How can a nanobody bury greasy side chains on a β-sheet without stranding the polar and charged groups between them? That is the problem posed by this site on the chloroplast small ribosomal subunit protein uS8c from Palmophyllaceae. All structures and outcomes here are computed, with each replacement's effect inferred from a modelled complex rather than measured.

Target: MITDPIADILTRIRNSIARKHPFVILPLTKYAKIFAKILLDEGYILTVDEQFNENKKILILFLKYKYENKQKVSIFTSLKRISRPGLRVYINHKNIPYVLGGMGIAIISTSQGIFSDRKARQLNLGGELLCTIW

Starting nanobody: QVQLVESGGGLVQPGGSLRLSCAASGFTISDAPMGWYRQAPGKQRELVARFISGYPSFYADSVKGRFTISGDNAKNTVYLQMNSLKPEDTAVYYCNAIVVLDSDYEGPDYYWGQGTQVTVSS

Predicted starting complex, target first:
Amino acid sequence: MITDPIADILTRIRNSIARKHPFVILPLTKYAKIFAKILLDEGYILTVDEQFNENKKILILFLKYKYENKQKVSIFTSLKRISRPGLRVYINHKNIPYVLGGMGIAIISTSQGIFSDRKARQLNLGGELLCTIW
Amino acid sequence: QVQLVESGGGLVQPGGSLRLSCAASGFTISDAPMGWYRQAPGKQRELVARFISGYPSFYADSVKGRFTISGDNAKNTVYLQMNSLKPEDTAVYYCNAIVVLDSDYEGPDYYWGQGTQVTVSS
Repeated sequence: MITDPIADILTRIRNSIARKHPFVILPLTKYAKIFAKILLDEGYILTVDEQFNENKKILILFLKYKYENKQKVSIFTSLKRISRPGLRVYINHKNIPYVLGGMGIAIISTSQGIFSDRKARQLNLGGELLCTIW
Repeated sequence: QVQLVESGGGLVQPGGSLRLSCAASGFTISDAPMGWYRQAPGKQRELVARFISGYPSFYADSVKGRFTISGDNAKNTVYLQMNSLKPEDTAVYYCNAIVVLDSDYEGPDYYWGQGTQVTVSS
């Protein structure tokens, strides 16, 4: 049983990055699908392959890398869990952070769904600050 | 150059067994999701089984319990063991790999073998 599904997703991504693996495998869950969609739309991953979503399937995230001085480096610099069970962090729409001056993202759970900081501002929705990514 | 070569197809009676092989070159099977797809006449190609090294294999409901996918990293080969074959399993079976050869912005590419015919009839 996964006690913090969001932390689990971030950990799996970090572990794959540490290995410089071409992809990461996530269980096909509501959180994983939403996270993958946000990461794809924000340009952090190459693509998502949703394998058999009706039968306990998996989600395959194909990771982005770049080359700096002939060295393979992840597009991700930081994946930080903010709000967690036992210590929730809530923000109103006026206090949604700009991660790395707007170059990164925050992911926020609102009354209307889970969105990026950009989308949450558009909707004037605050909520639980789940994580930051840059 | 990525290449997938299937073998092991043929004609078999209902209830019989076949073992399909997919020999891969140009990449390491442990670095790519591998799969077997099939396409019956007049139907779209469908995923039958997925092999990802170090992860539990996946099976379509129609073949669960009858088919087993496995990999041999030393031979760089993926197998599909097909038992208790039924007429509805008749199709061309294709090996597939999702390979990232260029990690910058070109994304994964889907590679396919030529296919091997499996015919189940009395």

Residues are numbered sequentially along each chain, without an antibody numbering scheme. Each variant is made from, and compared with, the current lead.

## Variant 1

What does Y105L do in the binder's CDR3?

Prediction: Binding is expected to improve. The tyrosine has no steady partner, whereas leucine packs against target Y65 and Y67, probably fitting better beside their rings. Y105L is carried forward.

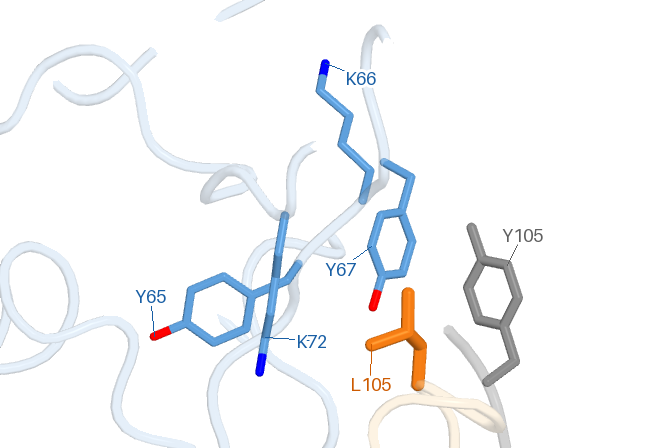
Y105L near target Y65, K66, Y67 and K72, with the old side chain gray, the new orange and target residues blue. These views use one predicted model apiece and draw its polar contacts as dashes; a bond that most other predictions lack is treated as absent in the text.

## Variant 2

How do D102E and L105W affect CDR3?

Prediction: Predicted affinity decreases. Binder residue 102 trades a salt bridge with target K72 for a hydrogen bond to Y67. Tryptophan, perhaps too bulky, abandons target Y65 and Y67 and only grazes L46 and K64.

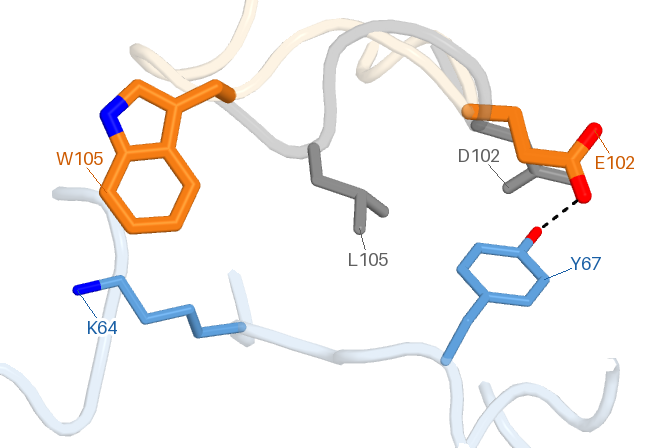
L105W and D102E near target K64 and Y67.

## Variant 3

What follows from I98Y and D102H in CDR3?

Prediction: The variant is predicted to bind far worse, with no reliable pose. Tyrosine may crowd target F62, where isoleucine packs, and histidine removes the negative charge facing target K72.

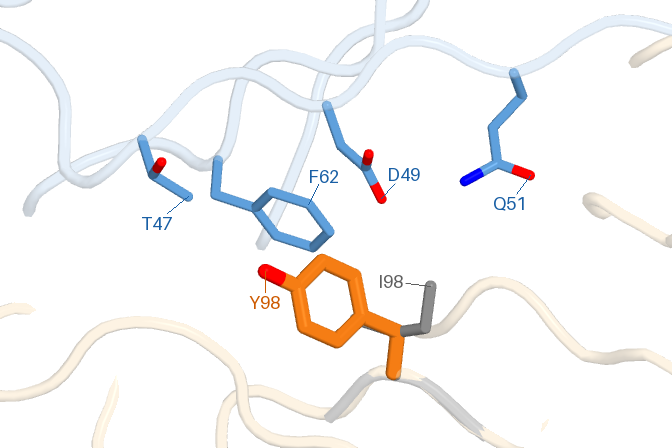
I98Y overlaid on the earlier pose, near target T47, D49, Q51 and F62.

## Variant 4

What is the effect of Y110L in CDR3?

Prediction: It is predicted to be very harmful, leaving the pose uncertain. Leucine cannot supply tyrosine's hydrogen bond to target D49, which may leave that carboxylate without a partner.

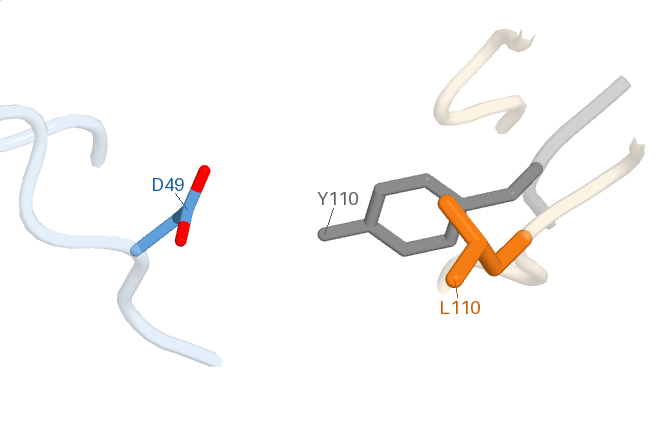
Y110L near target D49.

## Variant 5

How does R50Q fare in CDR2?

Prediction: It is predicted to be harmless, with no clear gain. Both side chains hydrogen-bond to target Q51, so the positive charge seems dispensable. The current lead keeps R50.

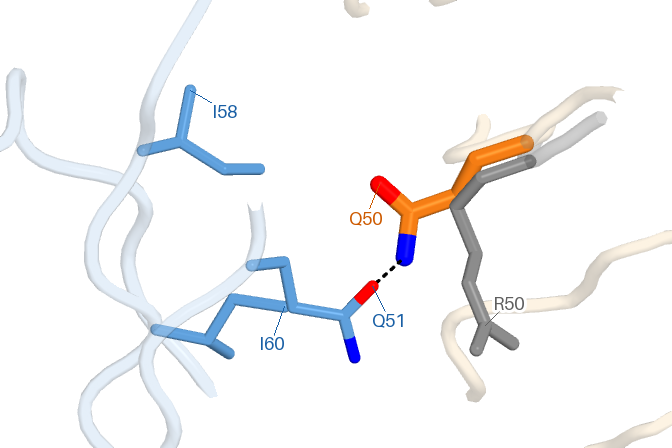
R50Q near target Q51, I58 and I60.

## Variant 6

What about Y55L in CDR2 with E106I in CDR3?

Prediction: Predicted affinity decreases sharply, and no dependable pose emerges. The pair removes a ring resting on target I25 and a charge that skims target L46. Either could be responsible.

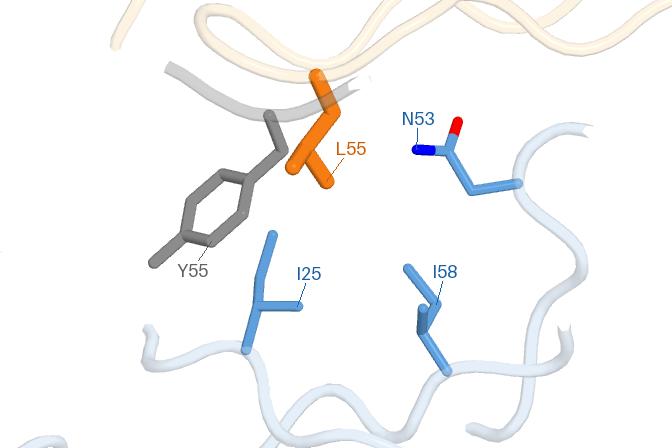
Y55L near target I25, N53 and I58.

## Variant 7

How does CDR3 respond to D102E with E106S?

Prediction: The pair is predicted to boost binding. The longer E102 keeps the salt bridge to target K72 and adds a backbone hydrogen bond with Y67. S106 gives up a marginal touch on target L46, while binder L105 gains target K66 and binder P108 gains L46. The loop appears better seated, though neither replacement can claim sole credit. Both are carried forward.

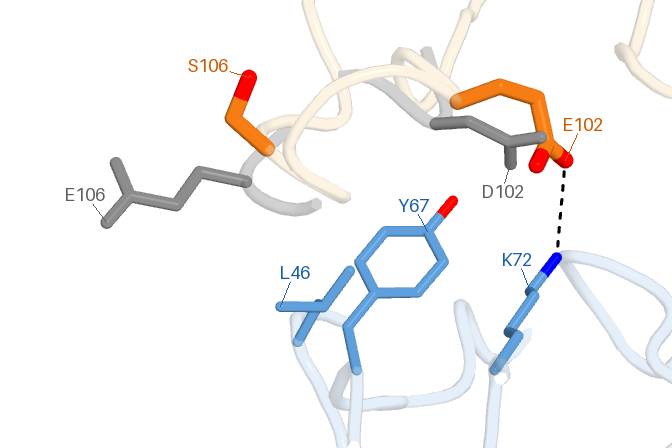
D102E and E106S near target L46, Y67 and K72.

## Variant 8

What happens with Y59F in CDR2 and G107P in CDR3?

Prediction: The variant is predicted to bind much worse, and its placement is unreliable. Binder Y59 has no steady contact and G107 only brushes target L46, so contacts explain little. Proline may forbid a backbone shape that glycine allows.

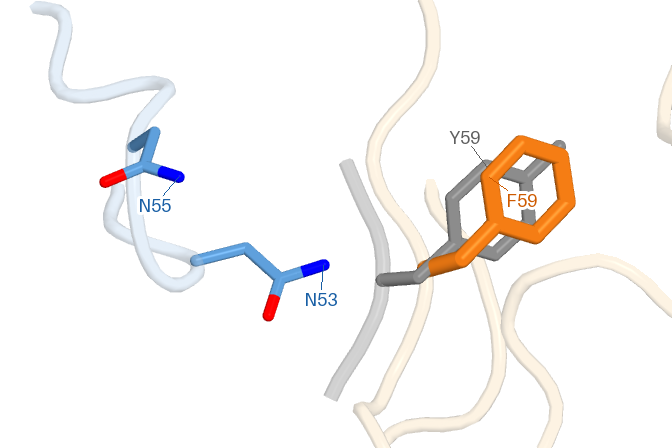
Y59F near target N53 and N55.

## Variant 9

What do R50P and Y55R do to CDR2?

Prediction: They are predicted to diminish binding greatly, with no trustworthy pose. Binder R50 now only grazes target Q51, but proline could distort its strand. Arginine replaces the ring on hydrophobic target I25 with a charge.

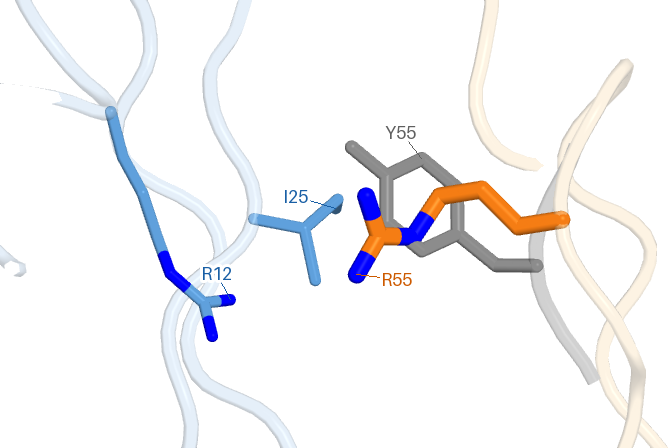
Y55R near target R12 and I25.

## Variant 10

How do P33I in CDR1 and L105F in CDR3 fare?

Prediction: Predicted affinity decreases steeply. I33 retains proline's contacts with target F23, I60 and F62, but F105 keeps only Y67 of leucine's four target partners, losing Y65, K66 and K72. Binder V100 and P108 leave target L46, and binder E102 loses its backbone hydrogen bond. This suggests that the ring unseats CDR3, although P33I may contribute.

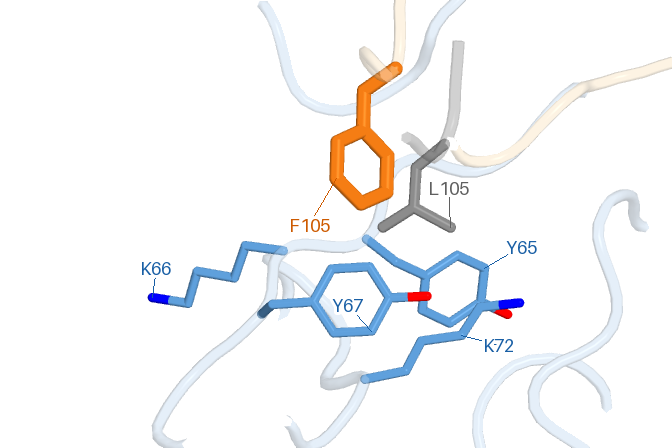
L105F near target Y65, K66, Y67 and K72.

## Variant 11

What results from R50H in CDR2 and I98G in CDR3?

Prediction: Together they are predicted to be very harmful, and the pose becomes uncertain. Histidine replaces a slight contact with target Q51, while glycine removes the side chain covering target F62, plausibly the greater loss.

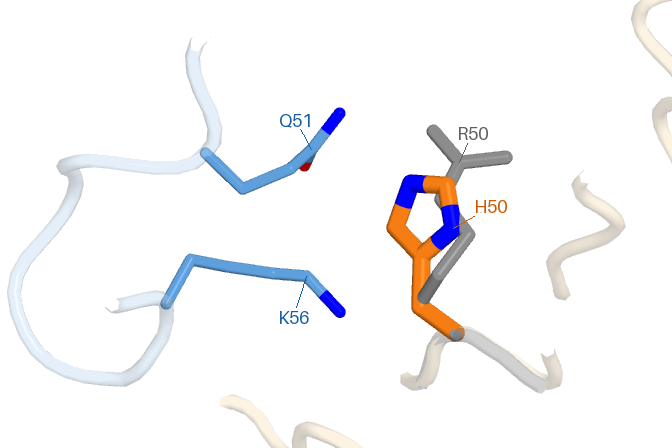
R50H overlaid on the earlier pose, near target Q51 and K56.

## Variant 12

What about I52Y in CDR2 with S103M in CDR3?

Prediction: The variant is predicted to bind worse. Y52 keeps target F23, I25 and I60, adds I58 and hydrogen-bonds to N53, while M103 loses serine's faint touch on target Y67. The pose shifts, and binder E102 loses both its links to target Y67 and K72. Local gains apparently cost a distant anchor.

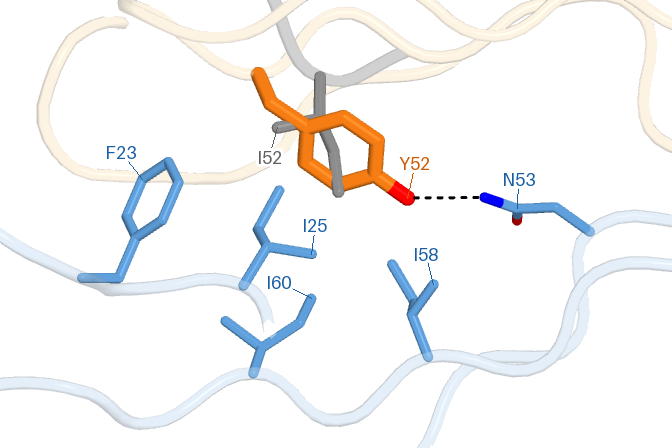
I52Y near target F23, I25, N53, I58 and I60.

## Variant 13

How do F58W in CDR2 and P108L in CDR3 affect the complex?

Prediction: They are predicted to diminish binding severely, leaving no credible pose. Binder F58 packs against target K56 and I58, and binder P108 against target L46, T47 and F62. Larger side chains may not fit, and losing proline may loosen the loop.

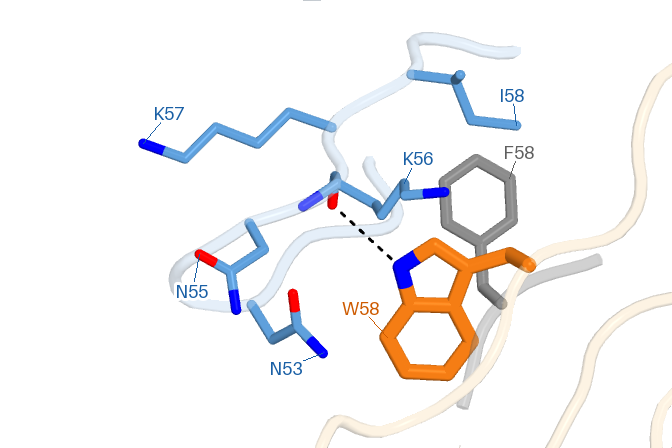
F58W near target N53, N55, K56, K57 and I58.

## Variant 14

What do G107K and Y110F do in CDR3?

Prediction: Predicted affinity decreases. Lysine, like glycine, hardly reaches target L46. Phenylalanine lacks the hydroxyl that bonds to target D49, again suggesting that this acid needs a partner. New packing on target F52 and E54 does not compensate.

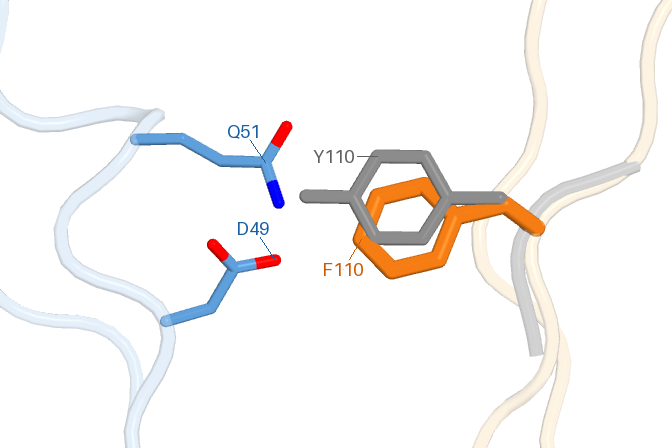
Y110F near target D49 and Q51.

## Variant 15

What follows from S57N in CDR2 and I98R in CDR3?

Prediction: The pair is predicted to be helpful. R98 still packs on target F62 and adds a salt bridge to target D49, which loses its hydrogen bond from binder Y110. Binder F58 moves from target K56 and I58 to F52. Binder residue 57 has no steady contact either way, so arginine is the likelier cause, though it is not tested alone. Both replacements are carried forward.

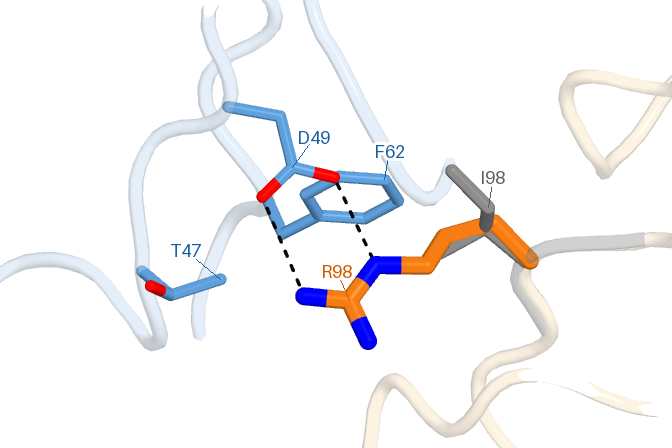
I98R near target T47, D49 and F62.

## Variant 16

How does CDR3 respond to L105V and P108V?

Prediction: The variant is predicted to bind far worse. V108 preserves proline's contacts with target L46, T47 and F62, but V105 loses all four of leucine's partners, and binder E102 loses its backbone bond with target Y67. Valine at 105 is probably too short.

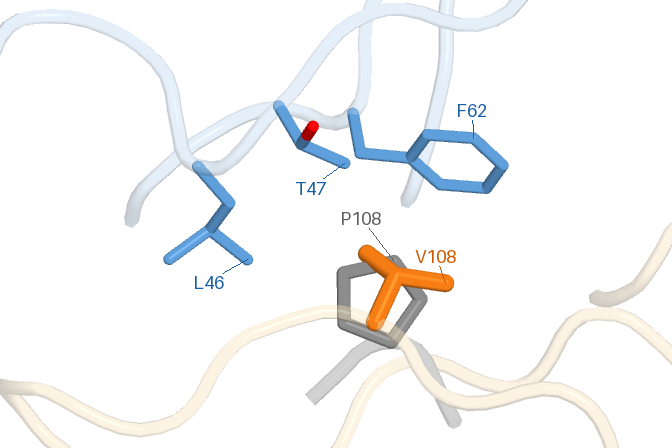
P108V near target L46, T47 and F62.

## Variant 17

What is the effect of F58V in CDR2 with G107V in CDR3?

Prediction: Predicted affinity decreases. V107 gains packing on target L46 and T47, but V58 loses the ring's contacts with target F52 and N53. That loss may outweigh the gain, or the loop may prefer glycine.

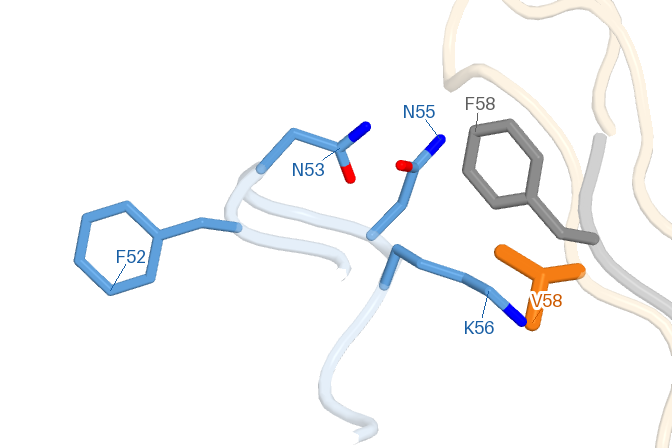
F58V near target F52, N53, N55 and K56.

## What this target wants

The best design is variant 15, carrying S57N, I98R, D102E, Y105L and E106S. It is predicted to bind far better than the starting nanobody, with moderate confidence in the modelled interface.

Final nanobody: QVQLVESGGGLVQPGGSLRLSCAASGFTISDAPMGWYRQAPGKQRELVARFISGYPNFYADSVKGRFTISGDNAKNTVYLQMNSLKPEDTAVYYCNARVVLESDLSGPDYYWGQGTQVTVSS

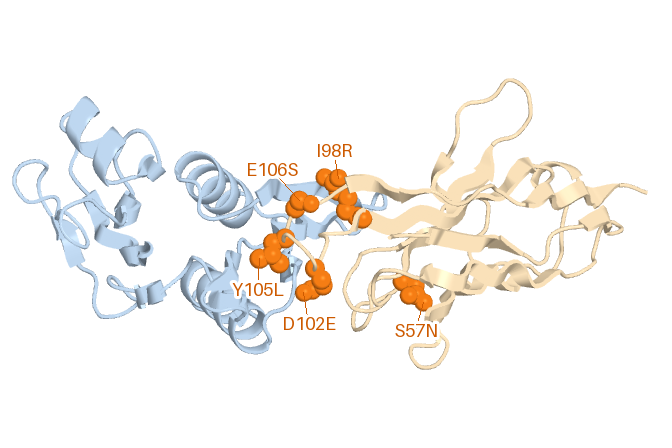
The final complex, with the target pale blue, the binder pale orange and side chains that differ from the start as orange spheres.

The predictions favor hydrophobic side chains of the right size. Leucine at binder position 105 fits against target Y65, K66, Y67 and K72, while variants with valine or an aromatic ring there fare worse. Binder P33, I52 and Y55 together cover target F23, I25, I60 and F62. Binder V100 and P108 meet target L46, and binder F58 rests on target F52 and N53.

They also favor partners for the target's charges: glutamate at binder 102 for target K72, and a donor for target D49, supplied first by binder Y110 and finally by R98, which also covers target F62. At binder 50, either arginine or glutamine can serve target Q51.

The modelled results argue against leaving target D49 unpaired, removing the rings at binder 55 and 58, or adding bulk that displaces CDR3. Variants replacing binder G107 or P108 also fare worse, although each includes a second replacement that could be responsible.